# Nanobody designs against a Streptomyces DHHA1 domain-containing protein

Target, a DHHA1 domain-containing protein from Streptomyces: ATDVDGTLVVTATTDGDARALALAVRERLPATRPGVVVVGSPAGERATLVAAVNGAARSAGRDASALVKRLLDGRGGGSPELAQGGGIPSDRLPGTLDSVPALLFRA

Starting nanobody, numbered sequentially along the chain: QVQLQESGGGLVQPGGSLRLSCAASGSISSIYIMGWYRQAPGKQREPVAISFSDGSTGYAEPVKGRFTISRDNAQNKVYLQMNSLKPEDTAVYYCWLRDFEDLSNSWGQGTQVTVSS

Co-folded model of the target and the binder:
Amino acid sequence: ATDVDGTLVVTATTDGDARALALAVRERLPATRPGVVVVGSPAGERATLVAAVNGAARSAGRDASALVKRLLDGRGGGSPELAQGGGIPSDRLPGTLDSVPALLFRA
Amino acid sequence: QVQLQESGGGLVQPGGSLRLSCAASGSISSIYIMGWYRQAPGKQREPVAISFSDGSTGYAEPVKGRFTISRDNAQNKVYLQMNSLKPEDTAVYYCWLRDFEDLSNSWGQGTQVTVSS
Repeated sequence: ATDVDGTLVVTATTDGDARALALAVRERLPATRPGVVVVGSPAGERATLVAAVNGAARSAGRDASALVKRLLDGRGGGSPELAQGGGIPSDRLPGTLDSVPALLFRA
Repeated sequence: QVQLQESGGGLVQPGGSLRLSCAASGSISSIYIMGWYRQAPGKQREPVAISFSDGSTGYAEPVKGRFTISRDNAQNKVYLQMNSLKPEDTAVYYCWLRDFEDLSNSWGQGTQVTVSS
């Protein structure tokens, strides 16, 4: 995990169920630390990603839907706690995940 | 393709200042963000300061209050004013541009900043 302005950030790629992995990782983060999890899943030429935030991150103003929309040029959606988006060119998935810490610098 | 050119690195004593510059050229979309990452020896590259497309900025905790990012949108340039430099700031500093419409990242070749007595 990477500490970004007090928020723990985990990114990962899976060939399996990105939502399930994101939820599982979120549940393993300390409840007292703001935590943000983003998991990508490539499928052929396109990929999806899922963002999950824990309660401490929500209290700190983090919003999973806003993050996904920021990662994907306004696309995607969900709740403040759990959001997803697709249509990502698979070769852009690693760079998109790598940009998550920088994109969290914005409040 | 976007090309990024950094300048302004060098050797400076603790407490000193440097100003980094980065110019972007090539096929840049209308929506992009620019910023600076750094990589110290044996460590992963980490973000330092980001200038978002709406003019807002963000900073890593270790540099808040000492570094200031600014952006010239007309010339596609970003600057990093680094004050009160510490030995811990020693790293290669990379300019970064993320094209928000095609989700690409572009990187400069890096400029060395060394803070030493």

All structures and outcomes here come from computational prediction, not from an assay.

## 1. L103G

With L103G in CDR3, the design is expected to be a much weaker binder than the starting nanobody, which serves as the baseline. Binder Leu103 rests against target Arg92, and glycine leaves the complex without a reliable pose. Removing a hydrophobic side chain while loosening the loop probably accounts for the loss.

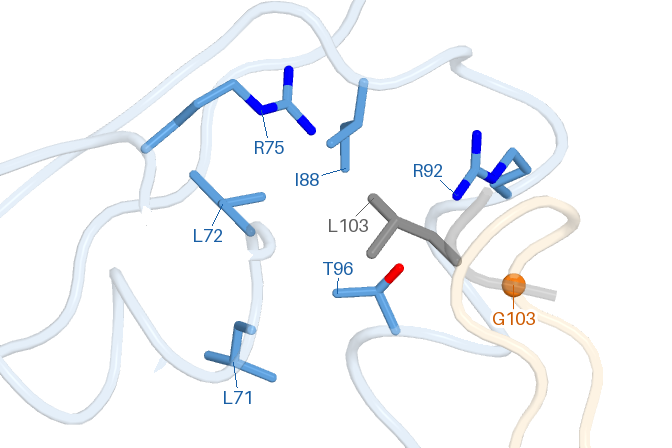
Binder L103G near target Leu71, Leu72, Ile88 and Arg92, with the old side chain in gray, the new one in orange and target residues in blue. These views use one predicted model apiece and draw its polar contacts as dashes; the text counts only contacts that most of the models share.

## 2. I33W, Y59K, D102G

Together, I33W, Y59K and D102G are computed to be strongly unfavorable. In the baseline, binder Ile33 (CDR1) grazes target Leu103, binder Tyr59 (CDR2) grazes target Phe105, and the backbone of binder Asp102 (CDR3) hydrogen-bonds to target Arg92. The variant cannot be placed with confidence, and no single mutation can be blamed.

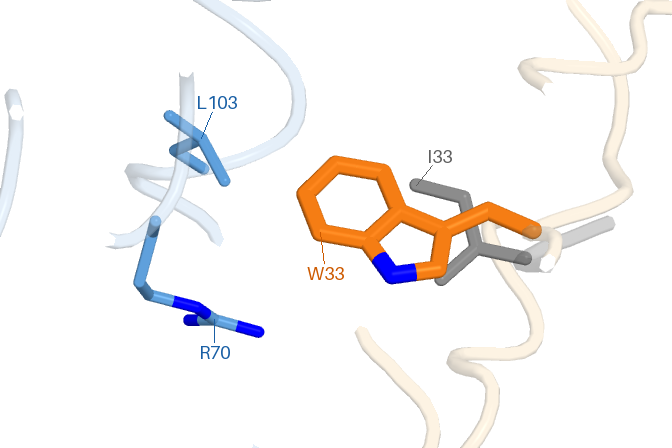
Binder I33W beside target Arg70 and Leu103.

## 3. G58S

G58S, in CDR2, is expected to give a far weaker binder. Binder Gly58 lies just within reach of target Phe105, and with serine no dependable pose emerges. Even a small side chain may disturb the fit of CDR2 against this aromatic ring.

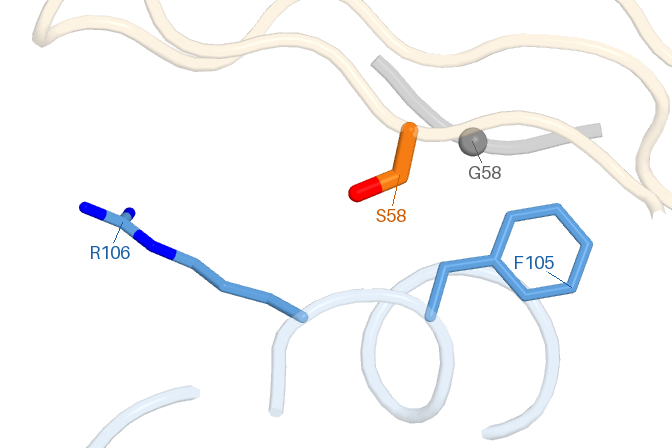
Binder G58S beside target Phe105 and Arg106.

## 4. S56R, G58N, L103I

The combination of S56R, G58N and L103I is computed to be highly unfavorable. Binder Ser56 hydrogen-bonds to target Arg106, so arginine here could bring two positive charges together. The other mutations alter the binder glycine beside target Phe105 and the binder leucine against target Arg92. The pose is too uncertain to separate these effects.

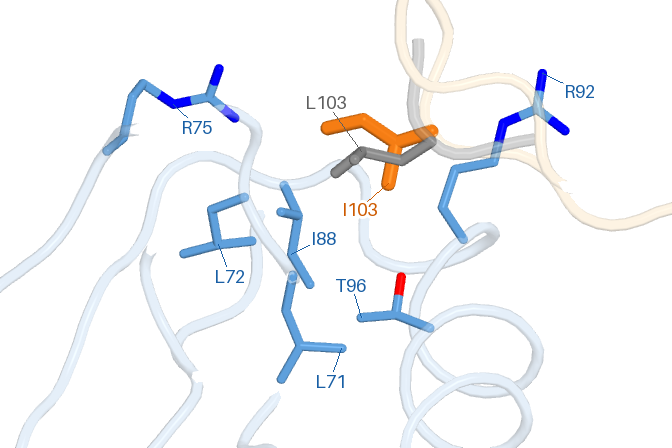
Binder L103I near target Leu71, Leu72, Ile88 and Arg92.

## 5. D54G, Y59K, D102G

A much weaker binder is expected from D54G, Y59K and D102G. The first removes the CDR2 carboxylate that forms a salt bridge with target Arg106, and no trustworthy pose remains. The other two also appear in design 2, which fares similarly, so the value of that bridge is unresolved.

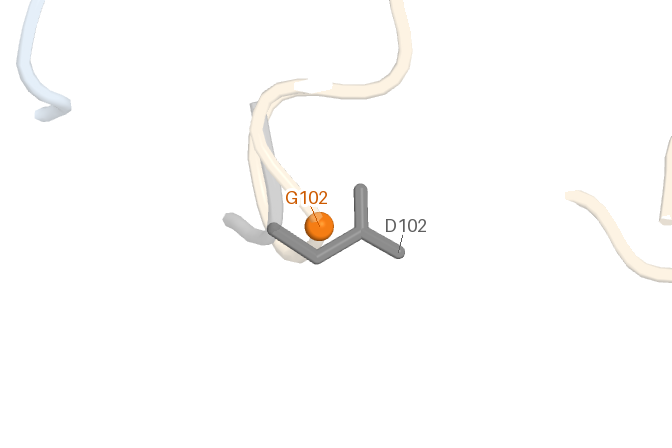
Binder D102G, with no target residue close enough to be drawn.

## 6. R98Q

On its own, R98Q in CDR3 is computed to be very unfavorable. Binder Arg98 hydrogen-bonds to the backbone of target Leu71 and to target Thr96, while lying against target Ser99. Glutamine is shorter and neutral, and probably cannot link these two helices in the same way. The variant has no well-defined pose.

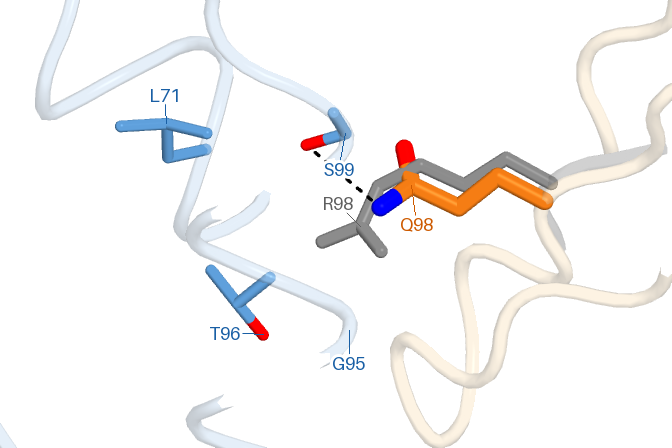
Binder R98Q among target Leu71, Gly95, Thr96 and Ser99.

## 7. S104P

The S104P design is expected to be a far weaker binder. Binder Ser104, in CDR3, only brushes target Arg92, so its contacts do not explain why the pose becomes unreliable. Proline restricts the backbone and removes an amide hydrogen, which may distort the loop.

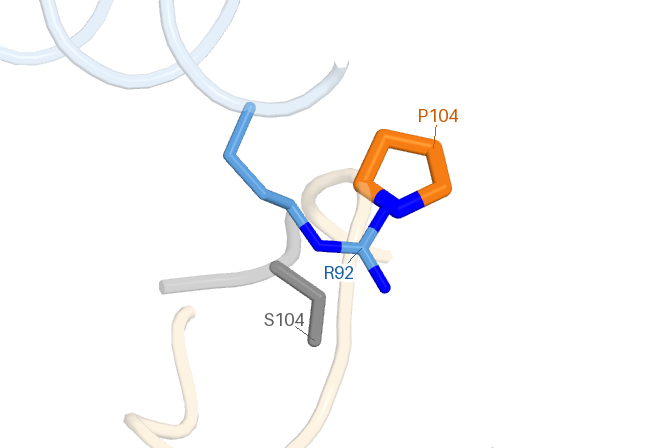
Binder S104P, laid onto the earlier design's pose, beside target Arg92.

## 8. F52Y, F100P, E101P

Combining F52Y, F100P and E101P is computed to be favorable, and this design becomes the baseline. In CDR2, binder Phe52 lies against target Arg70, Leu103 and Arg106. Tyrosine keeps the last two contacts and adds a hydrogen bond to the backbone of target Ala102, a natural use for its hydroxyl.

In CDR3, binder Pro100 keeps the phenylalanine's contact with target Asp73. Binder Pro101 skims that residue too, where the glutamate has no lasting contact, and binder Asn105 settles against target Gly95. The prolines may stiffen the loop, and removing an acid near target Asp73 may help, but the credit belongs to the set.

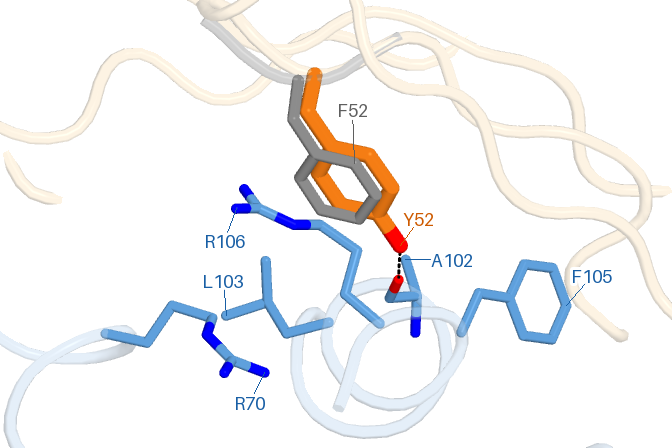
Binder F52Y among target Arg70, Ala102, Leu103, Phe105 and Arg106.

## 9. G58S

On the updated baseline, G58S is expected to make a weaker binder. The serine sits more firmly against target Phe105 than glycine does. However, binder Pro47 loses contact with target Ala102, and binder Arg98 loses its hydrogen bond to target Thr96. The added bulk appears to shift the nanobody away from contacts elsewhere.

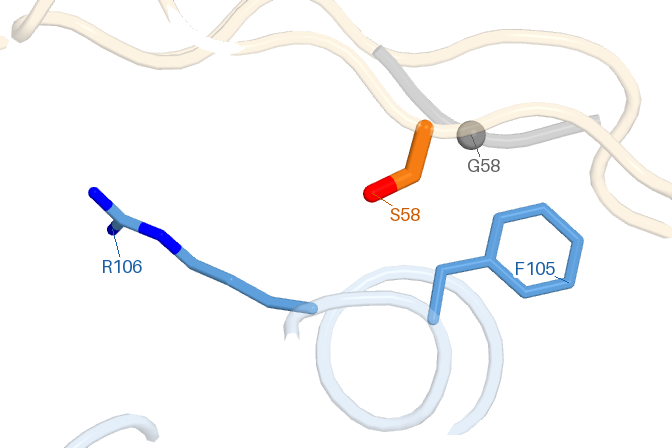
Binder G58S next to target Phe105 and Arg106.

## 10. R98N

R98N is computed to be strongly unfavorable. Asparagine loses the arginine's hydrogen bonds to target Leu71 and Thr96 and only grazes target Ser99. Binder Leu103 also leaves target Arg92. A new hydrogen bond from binder framework residue Tyr37 to the backbone of target Ala102 does not compensate. As with glutamine, a short neutral amide seems a poor substitute for arginine.

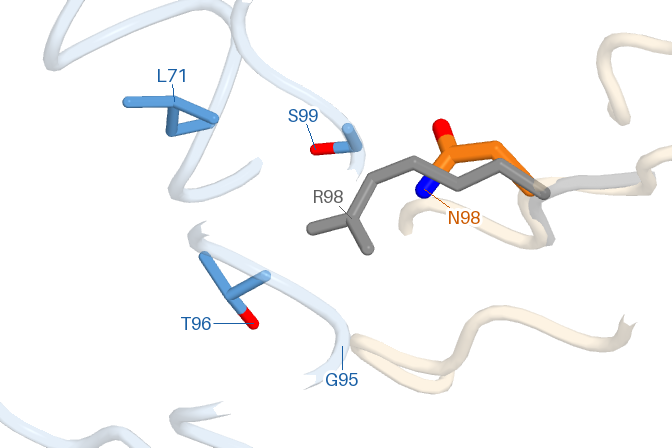
Binder R98N among target Leu71, Gly95, Thr96 and Ser99.

## 11. I31T, S53D, N105S

With I31T, S53D and N105S, the design is expected to be a stronger binder, and all three are carried forward. Position 31 in CDR1 gives up a faint contact with target Asp73, while position 53 in CDR2 has no persistent contact before or after. In CDR3, binder Ser105 stays against target Gly95 but lacks the asparagine's hydrogen bond to that backbone.

The gains lie elsewhere. Binder Leu103 trades target Arg92 for the hydrophobic target Ile88, binder Arg98 rests on target Thr96, and binder Trp107 meets target Asp98. This suggests that CDR3 sits more snugly, though which mutation causes it is unknown.

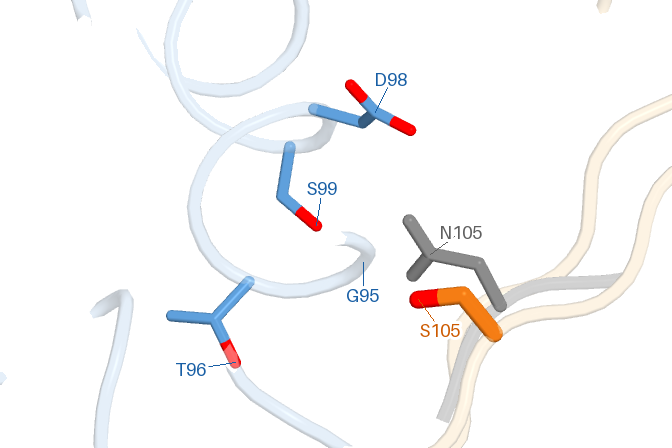
Binder N105S near target Gly95, Thr96, Asp98 and Ser99.

## 12. G58S

In this background, G58S is computed to be unfavorable. The serine presses against target Phe105 and hydrogen-bonds to its backbone. Binder Tyr52 and Asp53 gain polar contacts with target Arg106, and binder Leu103 regains target Arg92.

As in design 9, though, binder Pro47 parts from target Ala102 and binder Arg98 loses its bond to target Thr96. The backbone bond from binder Glu61 to target Asp5 also goes. Local gains around CDR2 apparently come at the expense of the wider fit.

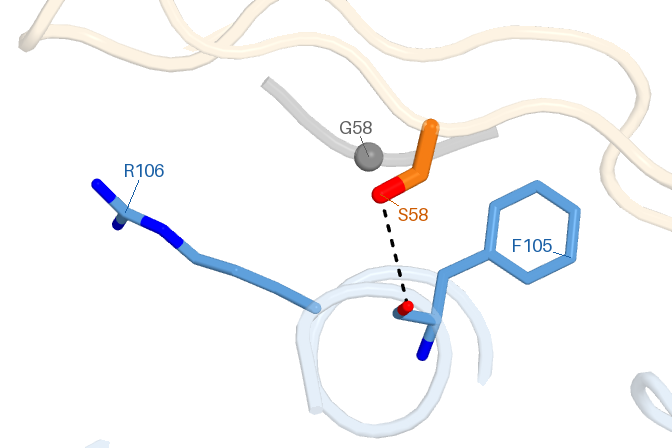
Binder G58S alongside target Phe105 and Arg106.

## 13. I50L, Y52H, P101G

I50L, Y52H and P101G together yield what is expected to be a much weaker binder. In CDR2, binder Leu50 keeps the isoleucine's contact with target Ala102 but loses target Phe105. Binder His52 hydrogen-bonds to target Arg70 and leans on target Arg106, giving up the tyrosine's bond to target Ala102. Binder Gly101 still skims target Asp73 but may loosen CDR3, and binder Trp107 leaves target Asp98. Any of these could contribute.

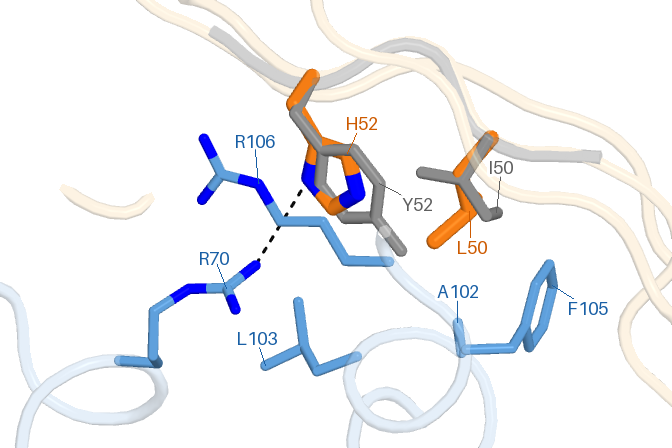
Binder Y52H and I50L near target Arg70, Ala102, Leu103, Phe105 and Arg106.

## 14. Y52W

Y52W alone is computed to be unfavorable. Tryptophan lies against target Phe105 and Arg106 but does not reproduce the tyrosine's hydrogen bond to the backbone of target Ala102. A well-placed hydroxyl seems to be worth more here than a larger ring.

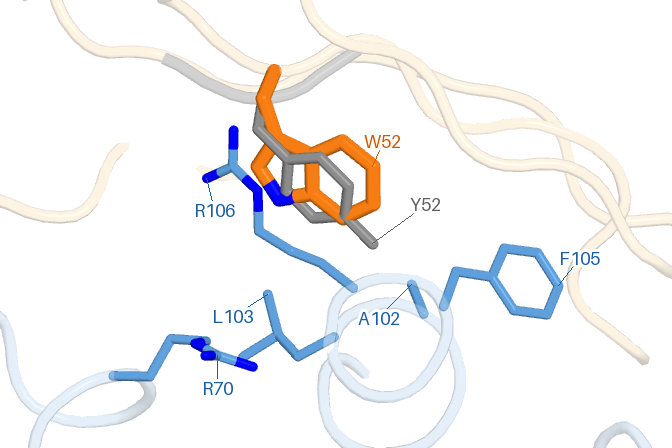
Binder Y52W among target Arg70, Ala102, Leu103, Phe105 and Arg106.

## 15. Y59V, D102V, S105G

A weaker binder is expected with Y59V, D102V and S105G. Binder Val59, like the tyrosine, only brushes target Asp5 and Phe105. Binder Asp102 holds target Arg92 through a backbone hydrogen bond and a salt bridge, and valine keeps neither. Binder Gly105 loses the serine's contact with target Gly95. The two CDR3 mutations are the likelier causes, but neither is isolated.

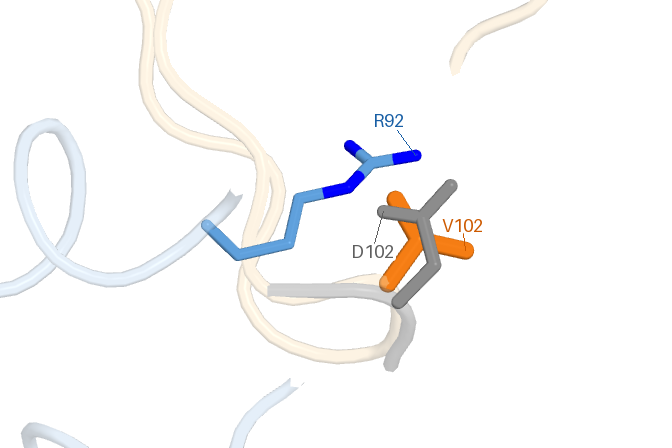
Binder D102V beside target Arg92.

## 16. Y52G, Y59D, L103P

The set Y52G, Y59D and L103P is computed to be severely unfavorable. It removes the binder tyrosine that bonds to target Ala102, puts an acid near target Asp5, and replaces the binder leucine nestled against target Leu72 and Ile88. Each change is plausibly harmful, and the resulting pose is too uncertain to tell them apart.

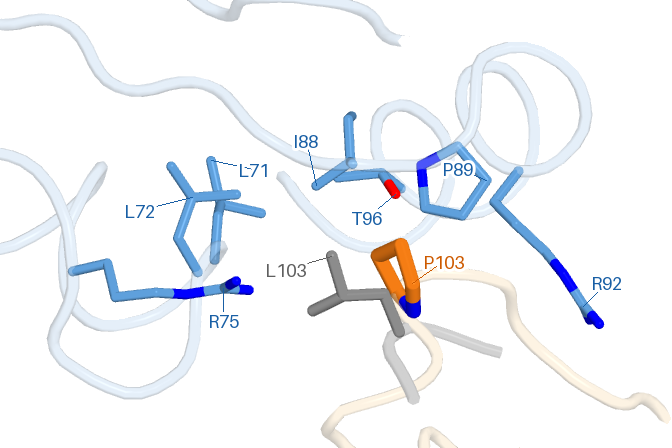
Binder L103P near target Leu71, Leu72, Ile88, Pro89 and Arg92.

## 17. R98H, L103E, S104L

With R98H, L103E and S104L, all in CDR3, the nanobody is expected to be a far weaker binder. Binder His98 touches target Leu71 and bonds to the backbone of target Arg70, but loses the arginine's hydrogen bonds to target Leu71, Thr96 and Ser99. Binder Glu103 stays by target Leu72 and exchanges target Ile88 for a salt bridge with target Arg75. Binder Leu104 makes fuller contact with target Arg92 than serine does.

Other polar contacts form with target Ser99 and Arg106, while the binder loses backbone bonds to target Asp5 and Arg92 and the contact of its Ala60 with target Phe105. Losing binder Arg98 is a likely factor, given designs 6 and 10.

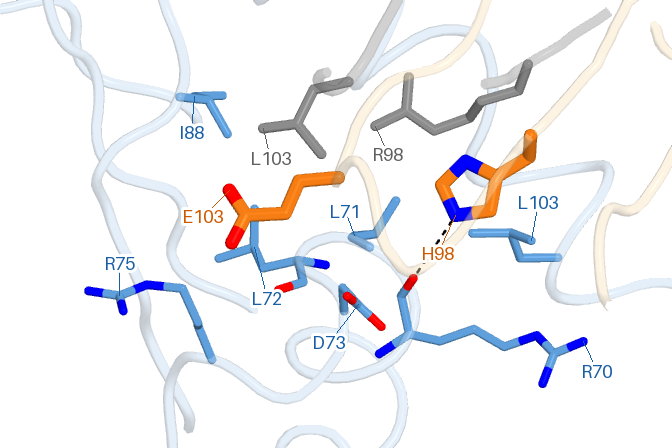
Binder L103E and R98H near target Arg70, Leu71, Leu72, Arg75 and Ile88.

## 18. D102L

D102L is computed to be favorable and is kept. Leucine gives up the salt bridge with target Arg92 but preserves the backbone hydrogen bond. Elsewhere, binder Tyr52 regains contact with target Leu103, and binder Ser105 hydrogen-bonds to target Ser99. The charge therefore appears dispensable. The backbone bond may matter more, since it is missing from the valine-containing design 15, although that design has other mutations.

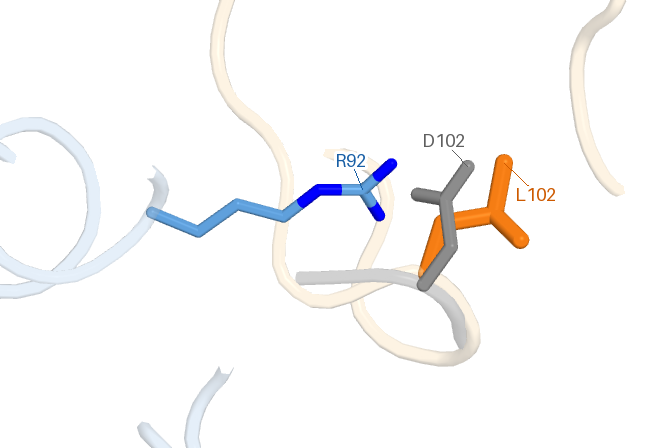
Binder D102L beside target Arg92.

## Final design

Design 18 is the best overall, carrying I31T, F52Y, S53D, F100P, E101P, D102L and N105S. It has a confidently predicted interface and is expected to be a much stronger binder than the starting nanobody.

Final sequence: QVQLQESGGGLVQPGGSLRLSCAASGSISSTYIMGWYRQAPGKQREPVAISYDDGSTGYAEPVKGRFTISRDNAQNKVYLQMNSLKPEDTAVYYCWLRDPPLLSSSWGQGTQVTVSS

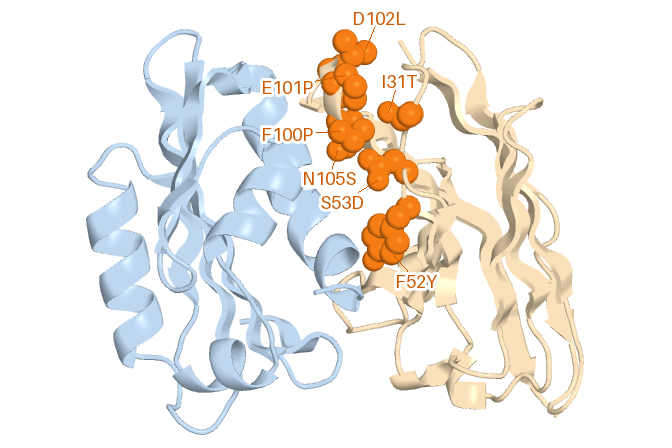
The whole final complex, with the target in pale blue, the binder in pale orange and side chains that differ from the start as orange spheres.

## What this target wants from a binder

The predictions favor nonpolar cover for the target helix bearing Ala102 and Phe105, supplied by binder Pro47, Ile50, Ala60 and Trp96. Binder Tyr37 and Tyr52 add hydrogen bonds to that helix's backbone, and tyrosine is preferred over tryptophan at 52. Binder position 58 does best as glycine. Binder Asp54 pairs with target Arg106, though its contribution is never tested alone.

In CDR3, the predictions favor arginine at 98, linking target Leu71 and Thr96, and leucine at 103, against target Leu72 and Ile88. Binder position 102 appears to need its backbone bond to target Arg92 more than a negative charge, and leucine serves well. Prolines at binder positions 100 and 101 and serine at 105 fit, but are supported only as parts of combinations.

The mutations to avoid, by these predictions, are shorter replacements for binder Arg98, glycine at 103, proline at 104 and even a side chain as small as serine at 58. New hydrogen bonds or salt bridges do not appear to pay off when they displace the contacts that hold the rest of the interface.